# Substitutions in a minibinder against a Rieske protein

The target was a Rieske (2Fe-2S) protein from Sphingomonadales.

Target sequence: MIKDAETVKIAVAPLTDIPENGTRTFALHGKSVLVARTPAGVFAIENRCSHALQALEGGKLKGFHIFCPAHGVRFDMRDGSAMGRLTKLPINVWDVEIIDGVIHIGIDVE

Starting binder: GRKEFERRVEEAAREIADMIESGKLKYGNEMVDILIELSPDEYDEAKDRLIDRFPEWFGLPPYLQ

A model of the two together, with the target as the first chain:
């Protein structure tokens, strides 16, 4: 009967609040979540580089990748994987669904 | 092909290396702006070569051969 962890879909903001080819950060259940809006899709990722204590906000976007502004680690926003040799630690990513023009993020709650 | 891959990577890494050595490059966004014109594989390879040469610039322990 009792589930360990639950994923809750949270209505966050209209898609139009996110600049095209840009990002916006939201505080959701104690997490800093960066939402990226790109021609390749809309992604929700952890707003912190796994290599250093650096926000990913302000990082450059290309395709489905974001580049950390501190040391240039390239992250795949689809699964959070880090590319190259600087770090092997992924970042968290969350499911995104657009319902009636509104961004919903599936986020784990305790 | 592979020779063109190597040429593009080396040229880009050389440019960044010169900027690091001269003290003109402070943070990763400026490096990314220059390297992002490369393909993803070329970007990673160029950056990995720079990490080998300048580990401290990337927040790693000093490079020891």

All structures and effects on binding described here were computed, and none has been checked by experiment.

Round 1. The starting design, the first reference, received three substitutions: glycine 28 to valine, methionine 31 to glutamine and phenylalanine 58 to asparagine. Gly28 made backbone hydrogen bonds with the target's Pro69 and Ala70, Met31 grazed its His71 and Gly72, and Phe58 lay against its Leu86 while bonding through the backbone to His51. The combination was predicted to destabilize the complex. Val28 reached the target's His71 but lost the backbone bonds, Gln31 made no lasting contact, and Asn58 only brushed the surface. Losses in either binder loop could have been responsible.

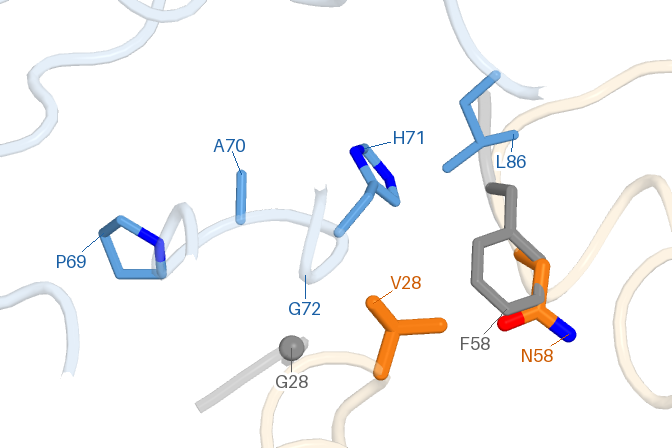
Glycine 28 to valine and phenylalanine 58 to asparagine near target Pro69, Ala70, His71 and Leu86, with old side chains gray, new ones orange and target residues blue. Dashes in these pictures mark polar contacts in a single prediction; the text goes by what most predictions agree on, which may be fewer bonds.

Round 2. Glycine 28 to serine was combined with glutamate 37 to isoleucine and leucine 38 to aspartate. At the end of helix 2, Glu37 skimmed the target's Lys62, and the backbone of Leu38 hydrogen-bonded to it. Again the substitutions were predicted to destabilize the complex. Ser28 lacked glycine's bonds, Ile37 stayed peripheral, and both Asp38 and the binder's Ile36 lost their bonds to Lys62. Disturbed backbone pairing was a plausible cause.

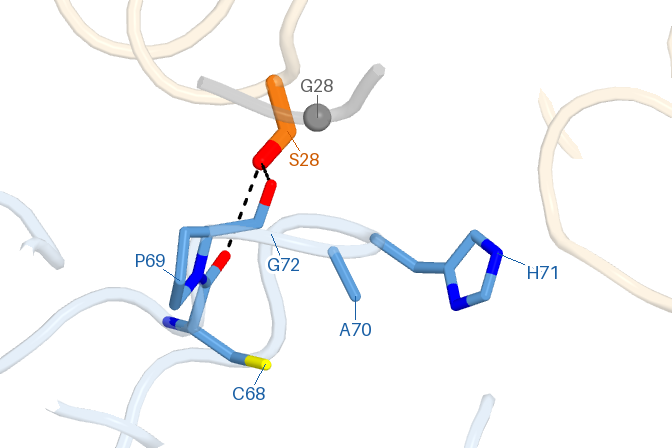
Glycine 28 to serine beside target Pro69, Ala70 and His71.

Round 3. Phenylalanine 58 to tyrosine added a hydroxyl to the ring resting on the target's Leu86. Predicted stability was essentially unchanged, and the reference stayed. Tyr58 kept the old contacts and also leaned on the target's His71, suggesting that either aromatic ring could serve.

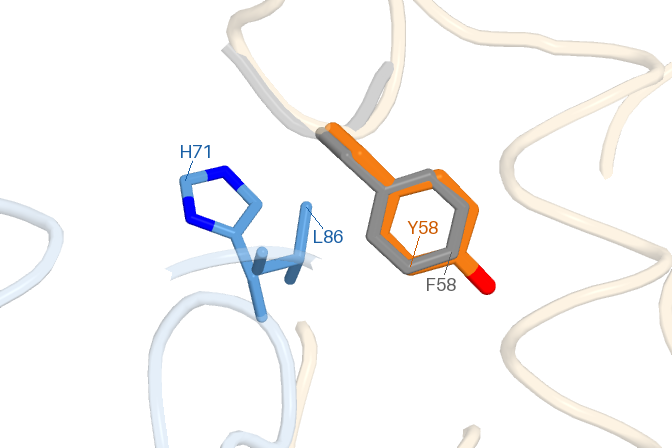
Phenylalanine 58 to tyrosine with target His71 and Leu86.

Round 4. Helix 3 received aspartate 44 to alanine, aspartate 48 to arginine and isoleucine 51 to arginine. Asp44 formed a salt bridge with the target's Arg74, Asp48 formed one with its Arg85, and Ile51 covered its Leu86. This set was predicted to destabilize the complex severely. No reliable binding arrangement emerged, so new contacts could not be read. Removing acids and adding arginines opposite a positive surface probably replaced attraction with repulsion.

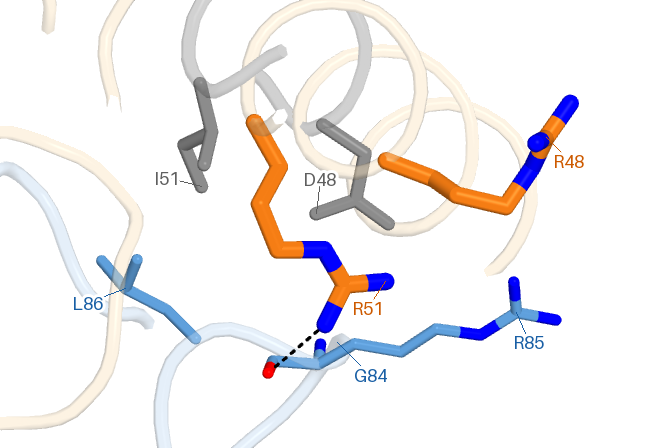
Aspartate 48 to arginine and isoleucine 51 to arginine near target Arg85 and Leu86.

Round 5. The substitutions were glycine 28 to tryptophan, methionine 31 to leucine and valine 32 to methionine. Gly28 paired with the target's Pro69 and Ala70, Met31 sat at the margin, and Val32 rested on the target's Lys60 and Phe67. Together they were predicted to destabilize the complex. Met32 kept valine's partners, Leu31 had none, and Trp28 settled on the target's His71 and Gly72. The binder's Asn29 lost its hold on target Gly58 and Pro69, perhaps displaced by the added bulk.

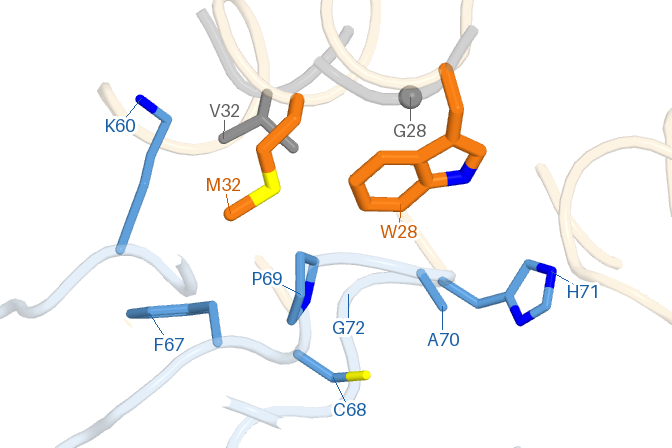
Glycine 28 to tryptophan and valine 32 to methionine near target Lys60, Phe67, His71 and Gly72, with the old binder laid onto the new pose.

Round 6. Leucine 60 to serine altered a binder loop residue that touched the target's Leu86. The complex was predicted to be about as stable as before, so the reference stood. Ser60 lost that contact, but the binder's Met31 and Phe58 now met target His71, which may have compensated.

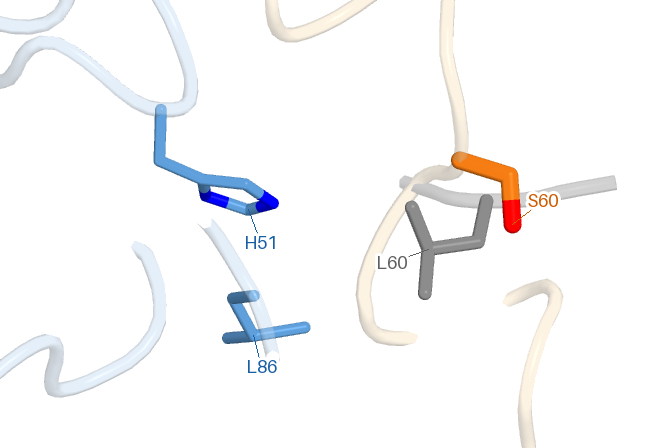
Leucine 60 to serine near target His51 and Leu86.

Round 7. Lysine 47 to methionine changed a helix 3 residue lying against the target's Gly72. It was predicted to stabilize the complex, and this design became the reference. Met47 kept the Gly72 contact, while the binder's Ile51 gained packing on target Arg85 and its Tyr43 lost packing on Arg74. Methionine is long and flexible like lysine but uncharged, which likely suited a close approach to this positive face.

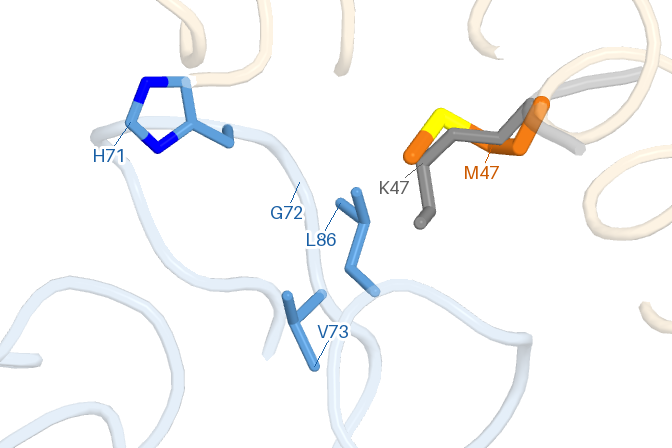
Lysine 47 to methionine among target His71, Gly72, Val73 and Leu86.

Round 8. Isoleucine 20 to leucine, tyrosine 27 to valine and proline 62 to alanine came together. The binder's Ile20 and Pro62 had no lasting target contact, and Tyr27 grazed the target's Pro69 and Ala70. The trio was predicted to stabilize the complex and was carried forward as the reference. Val27 packed on target His71 and the binder's Asp33 on target Lys60, although Gly28 lost its backbone bonds. The smaller valine may have reseated the loop, but Leu20 and Ala62, still away from the target, could have acted through the fold.

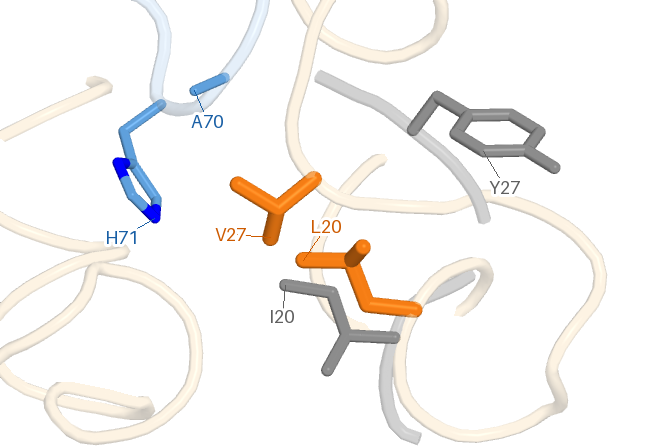
Tyrosine 27 to valine and isoleucine 20 to leucine, shown with target Ala70 and His71 and the old binder laid onto the new pose.

Round 9. Glutamate 37 to aspartate shortened an acid that only skimmed the target's Lys62. Predicted stability held level, and the reference was kept. Asp37 was just as marginal, so side-chain length seemed unimportant here.

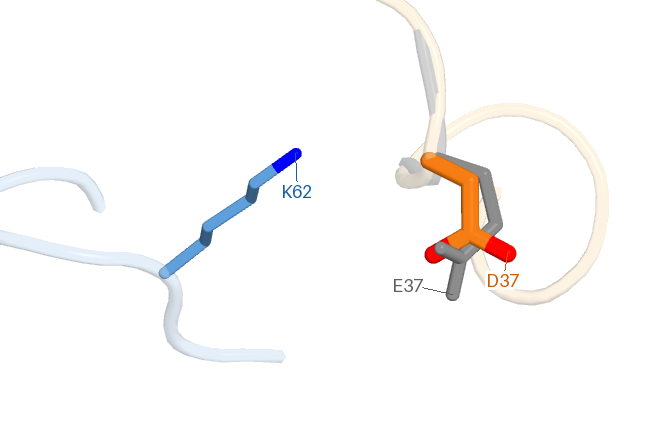
Glutamate 37 to aspartate beside target Lys62.

Round 10. Glutamate 21 to aspartate fell in helix 1, clear of the target. It was predicted to leave the complex much as it was and was not adopted. Asp21 also found no partner and preserved the charge, which probably explained the indifference.

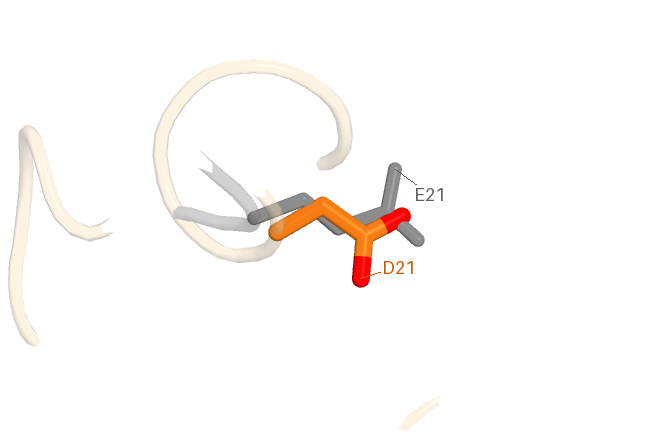
Glutamate 21 to aspartate, with no target residue close enough to draw.

Round 11. Proline 40 to valine altered a helix 3 residue in glancing contact with the target's Arg74. No appreciable shift in stability was predicted, and the reference remained. Val40 did pack on Arg74, but extra contact at this edge apparently bought little.

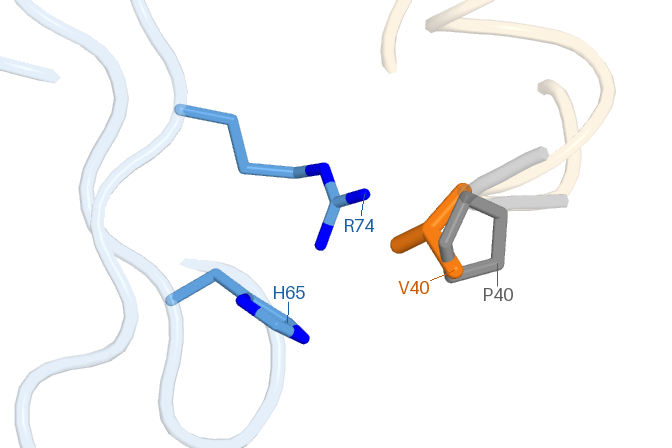
Proline 40 to valine near target His65 and Arg74.

Round 12. Glycine 28 to tryptophan joined asparagine 29 to serine and isoleucine 36 to phenylalanine. Gly28 now only brushed the target, Asn29 hydrogen-bonded to its Gly58 and Pro69, and Ile36 packed on its Lys62 and Phe67. The result was predicted to destabilize the complex greatly. Trp28 met target Ala70 and His71, and Phe36 spread onto Lys60 and Leu61, but Ser29 lost asparagine's bonds and the binder's Val27 and Val32 lost their packing. The large rings may have propped helix 2 away just as its polar anchor was removed.

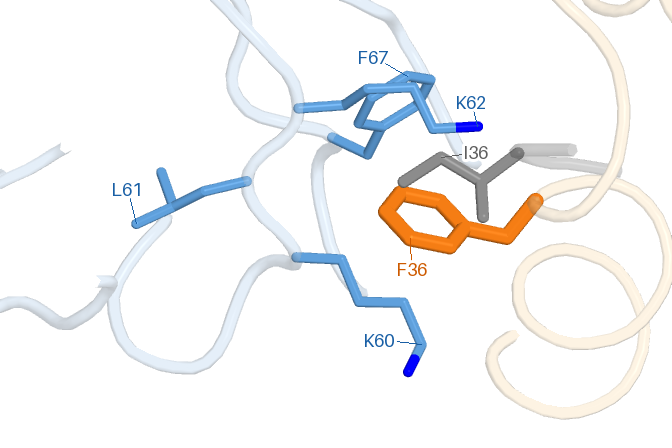
Isoleucine 36 to phenylalanine against target Lys60, Leu61, Lys62 and Phe67.

Round 13. Leucine 38 to valine changed the loop residue whose backbone bonded to the target's Lys62. Valine was predicted to destabilize the complex. The bond survived, so the contacts offered no explanation; branching close to the backbone may have suited the binder's own fold less well.

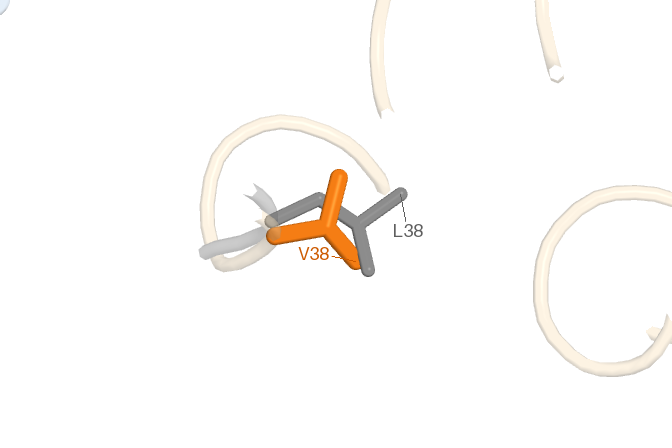
Leucine 38 to valine, with no target residue near enough to appear.

Round 14. Isoleucine 36 to phenylalanine was paired with proline 40 to phenylalanine and methionine 47 to isoleucine. The old residues touched, respectively, the target's Lys62 and Phe67, its Arg74 lightly, and its Gly72. These substitutions were predicted to destabilize the complex. Both rings made broader contact, with Phe40 reaching target Lys62, His65, Phe67 and Arg74, but Ile47 no longer met Gly72. Crowding or isoleucine's shorter reach might have outweighed the gains.

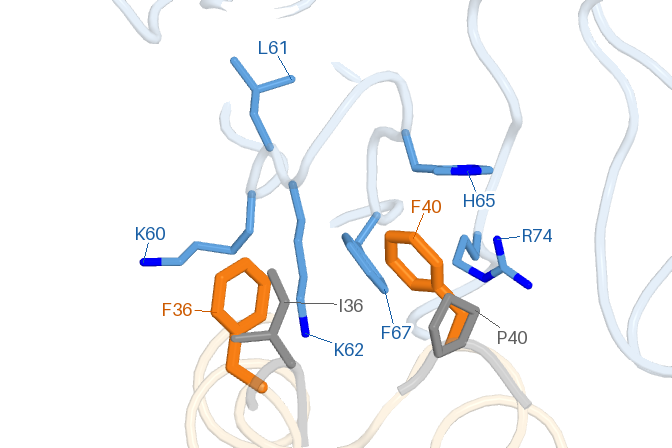
Isoleucine 36 and proline 40 to phenylalanine near target Lys62, His65, Phe67 and Arg74.

Round 15. The binder's loops received leucine 25 to proline, valine 27 to tyrosine and glycine 59 to phenylalanine. Leu25 was off the interface, Val27 packed on the target's His71, and Gly59 grazed its His51 and His71. The prediction was that they would destabilize the complex. Phe59 reached target Leu86, but neither Pro25 nor Tyr27 held a contact. The binder's Asp44 lost its salt bridge and Leu38 its backbone bond, suggesting a wider shift across the interface.

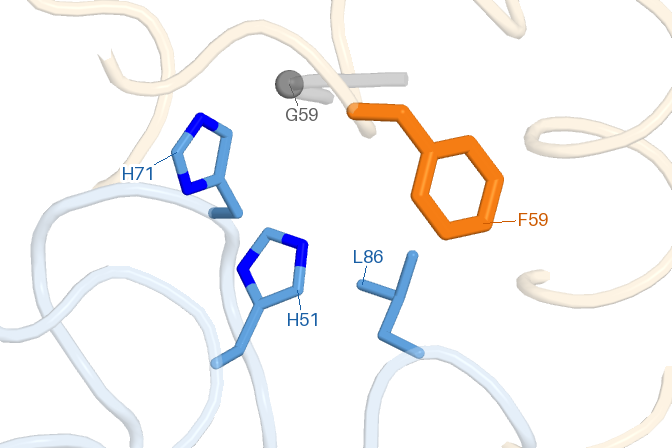
Glycine 59 to phenylalanine near target His51, His71 and Leu86.

Round 16. Glycine 28 to alanine added a methyl group where the binder lightly touched the target's Pro69 and Ala70. Predicted stability was about the same, leaving the reference in place. Ala28 packed on target Ala70 and His71, while the binder's Val27 lost His71 and Asn29 lost its bond to Pro69. Gains and losses seemingly cancelled.

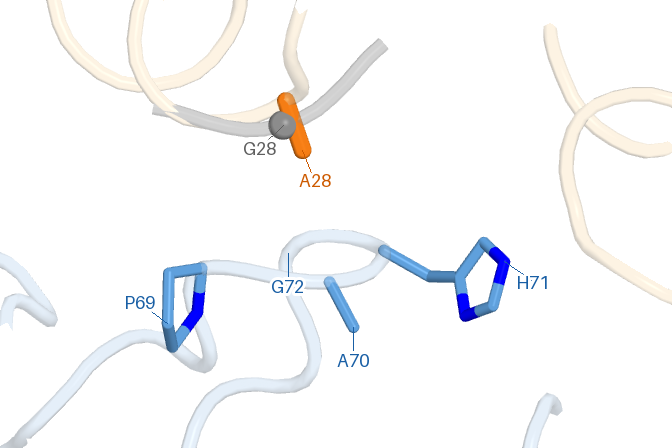
Glycine 28 to alanine beside target Pro69, Ala70 and His71.

Round 17. Isoleucine 36 to glutamate put an acid where a hydrophobic side chain had packed on the target's Lys62 and Phe67. It was predicted to destabilize the complex. Glu36 kept the backbone bond to Lys62 but lost the packing and formed no salt bridge. This site evidently favored nonpolar contact despite the nearby positive charge.

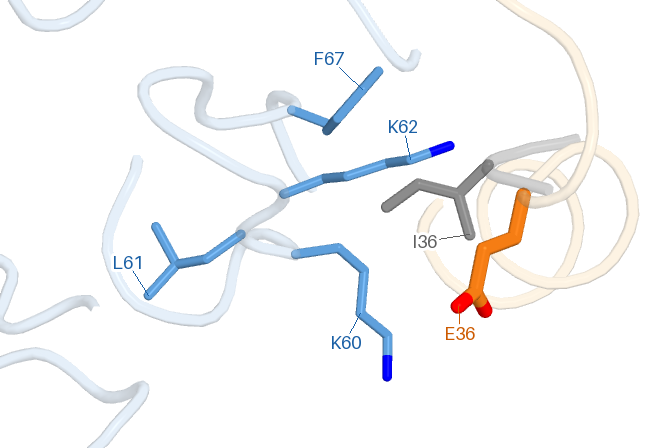
Isoleucine 36 to glutamate near target Lys60, Lys62 and Phe67.

The best design was the reference from round 8, carrying Leu20, Val27, Met47 and Ala62. It had a confidently modelled interface and was predicted to form a far more stable complex than the start.

Final binder: GRKEFERRVEEAAREIADMLESGKLKVGNEMVDILIELSPDEYDEAMDRLIDRFPEWFGLPAYLQ

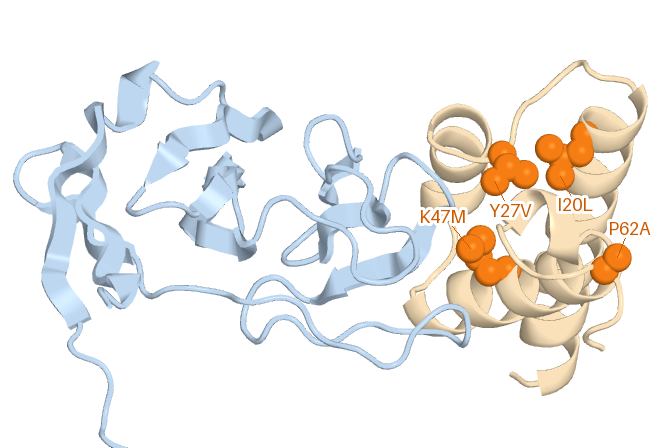
The final complex, with the target pale blue, the binder pale orange and side chains that differ from the start as orange spheres.

The predictions favored a binder with acids at 33, 44, 48 and 52, facing the target's Lys60, Arg74 and Arg85, and an uncharged, flexible methionine at 47 over its Gly72. Compact hydrophobic residues at 32 and 36 covered target Phe67 alongside the binder's Tyr43, while Ile51 and an aromatic ring at 58 covered target Leu86. Near the target's Pro69 to His71 loop, the favored arrangement was valine at 27, glycine or alanine at 28 and a hydrogen-bonding asparagine at 29.

The predictions disfavored glutamate at 36 and valine in place of leucine at 38. Arginines opposite target Arg85 and bulky residues at 28 or 36 also looked best avoided, though these were tried only in combination. Added contact alone did not raise predicted stability, so preserving the existing hydrogen bonds, charge pairs and close fit appeared to matter more.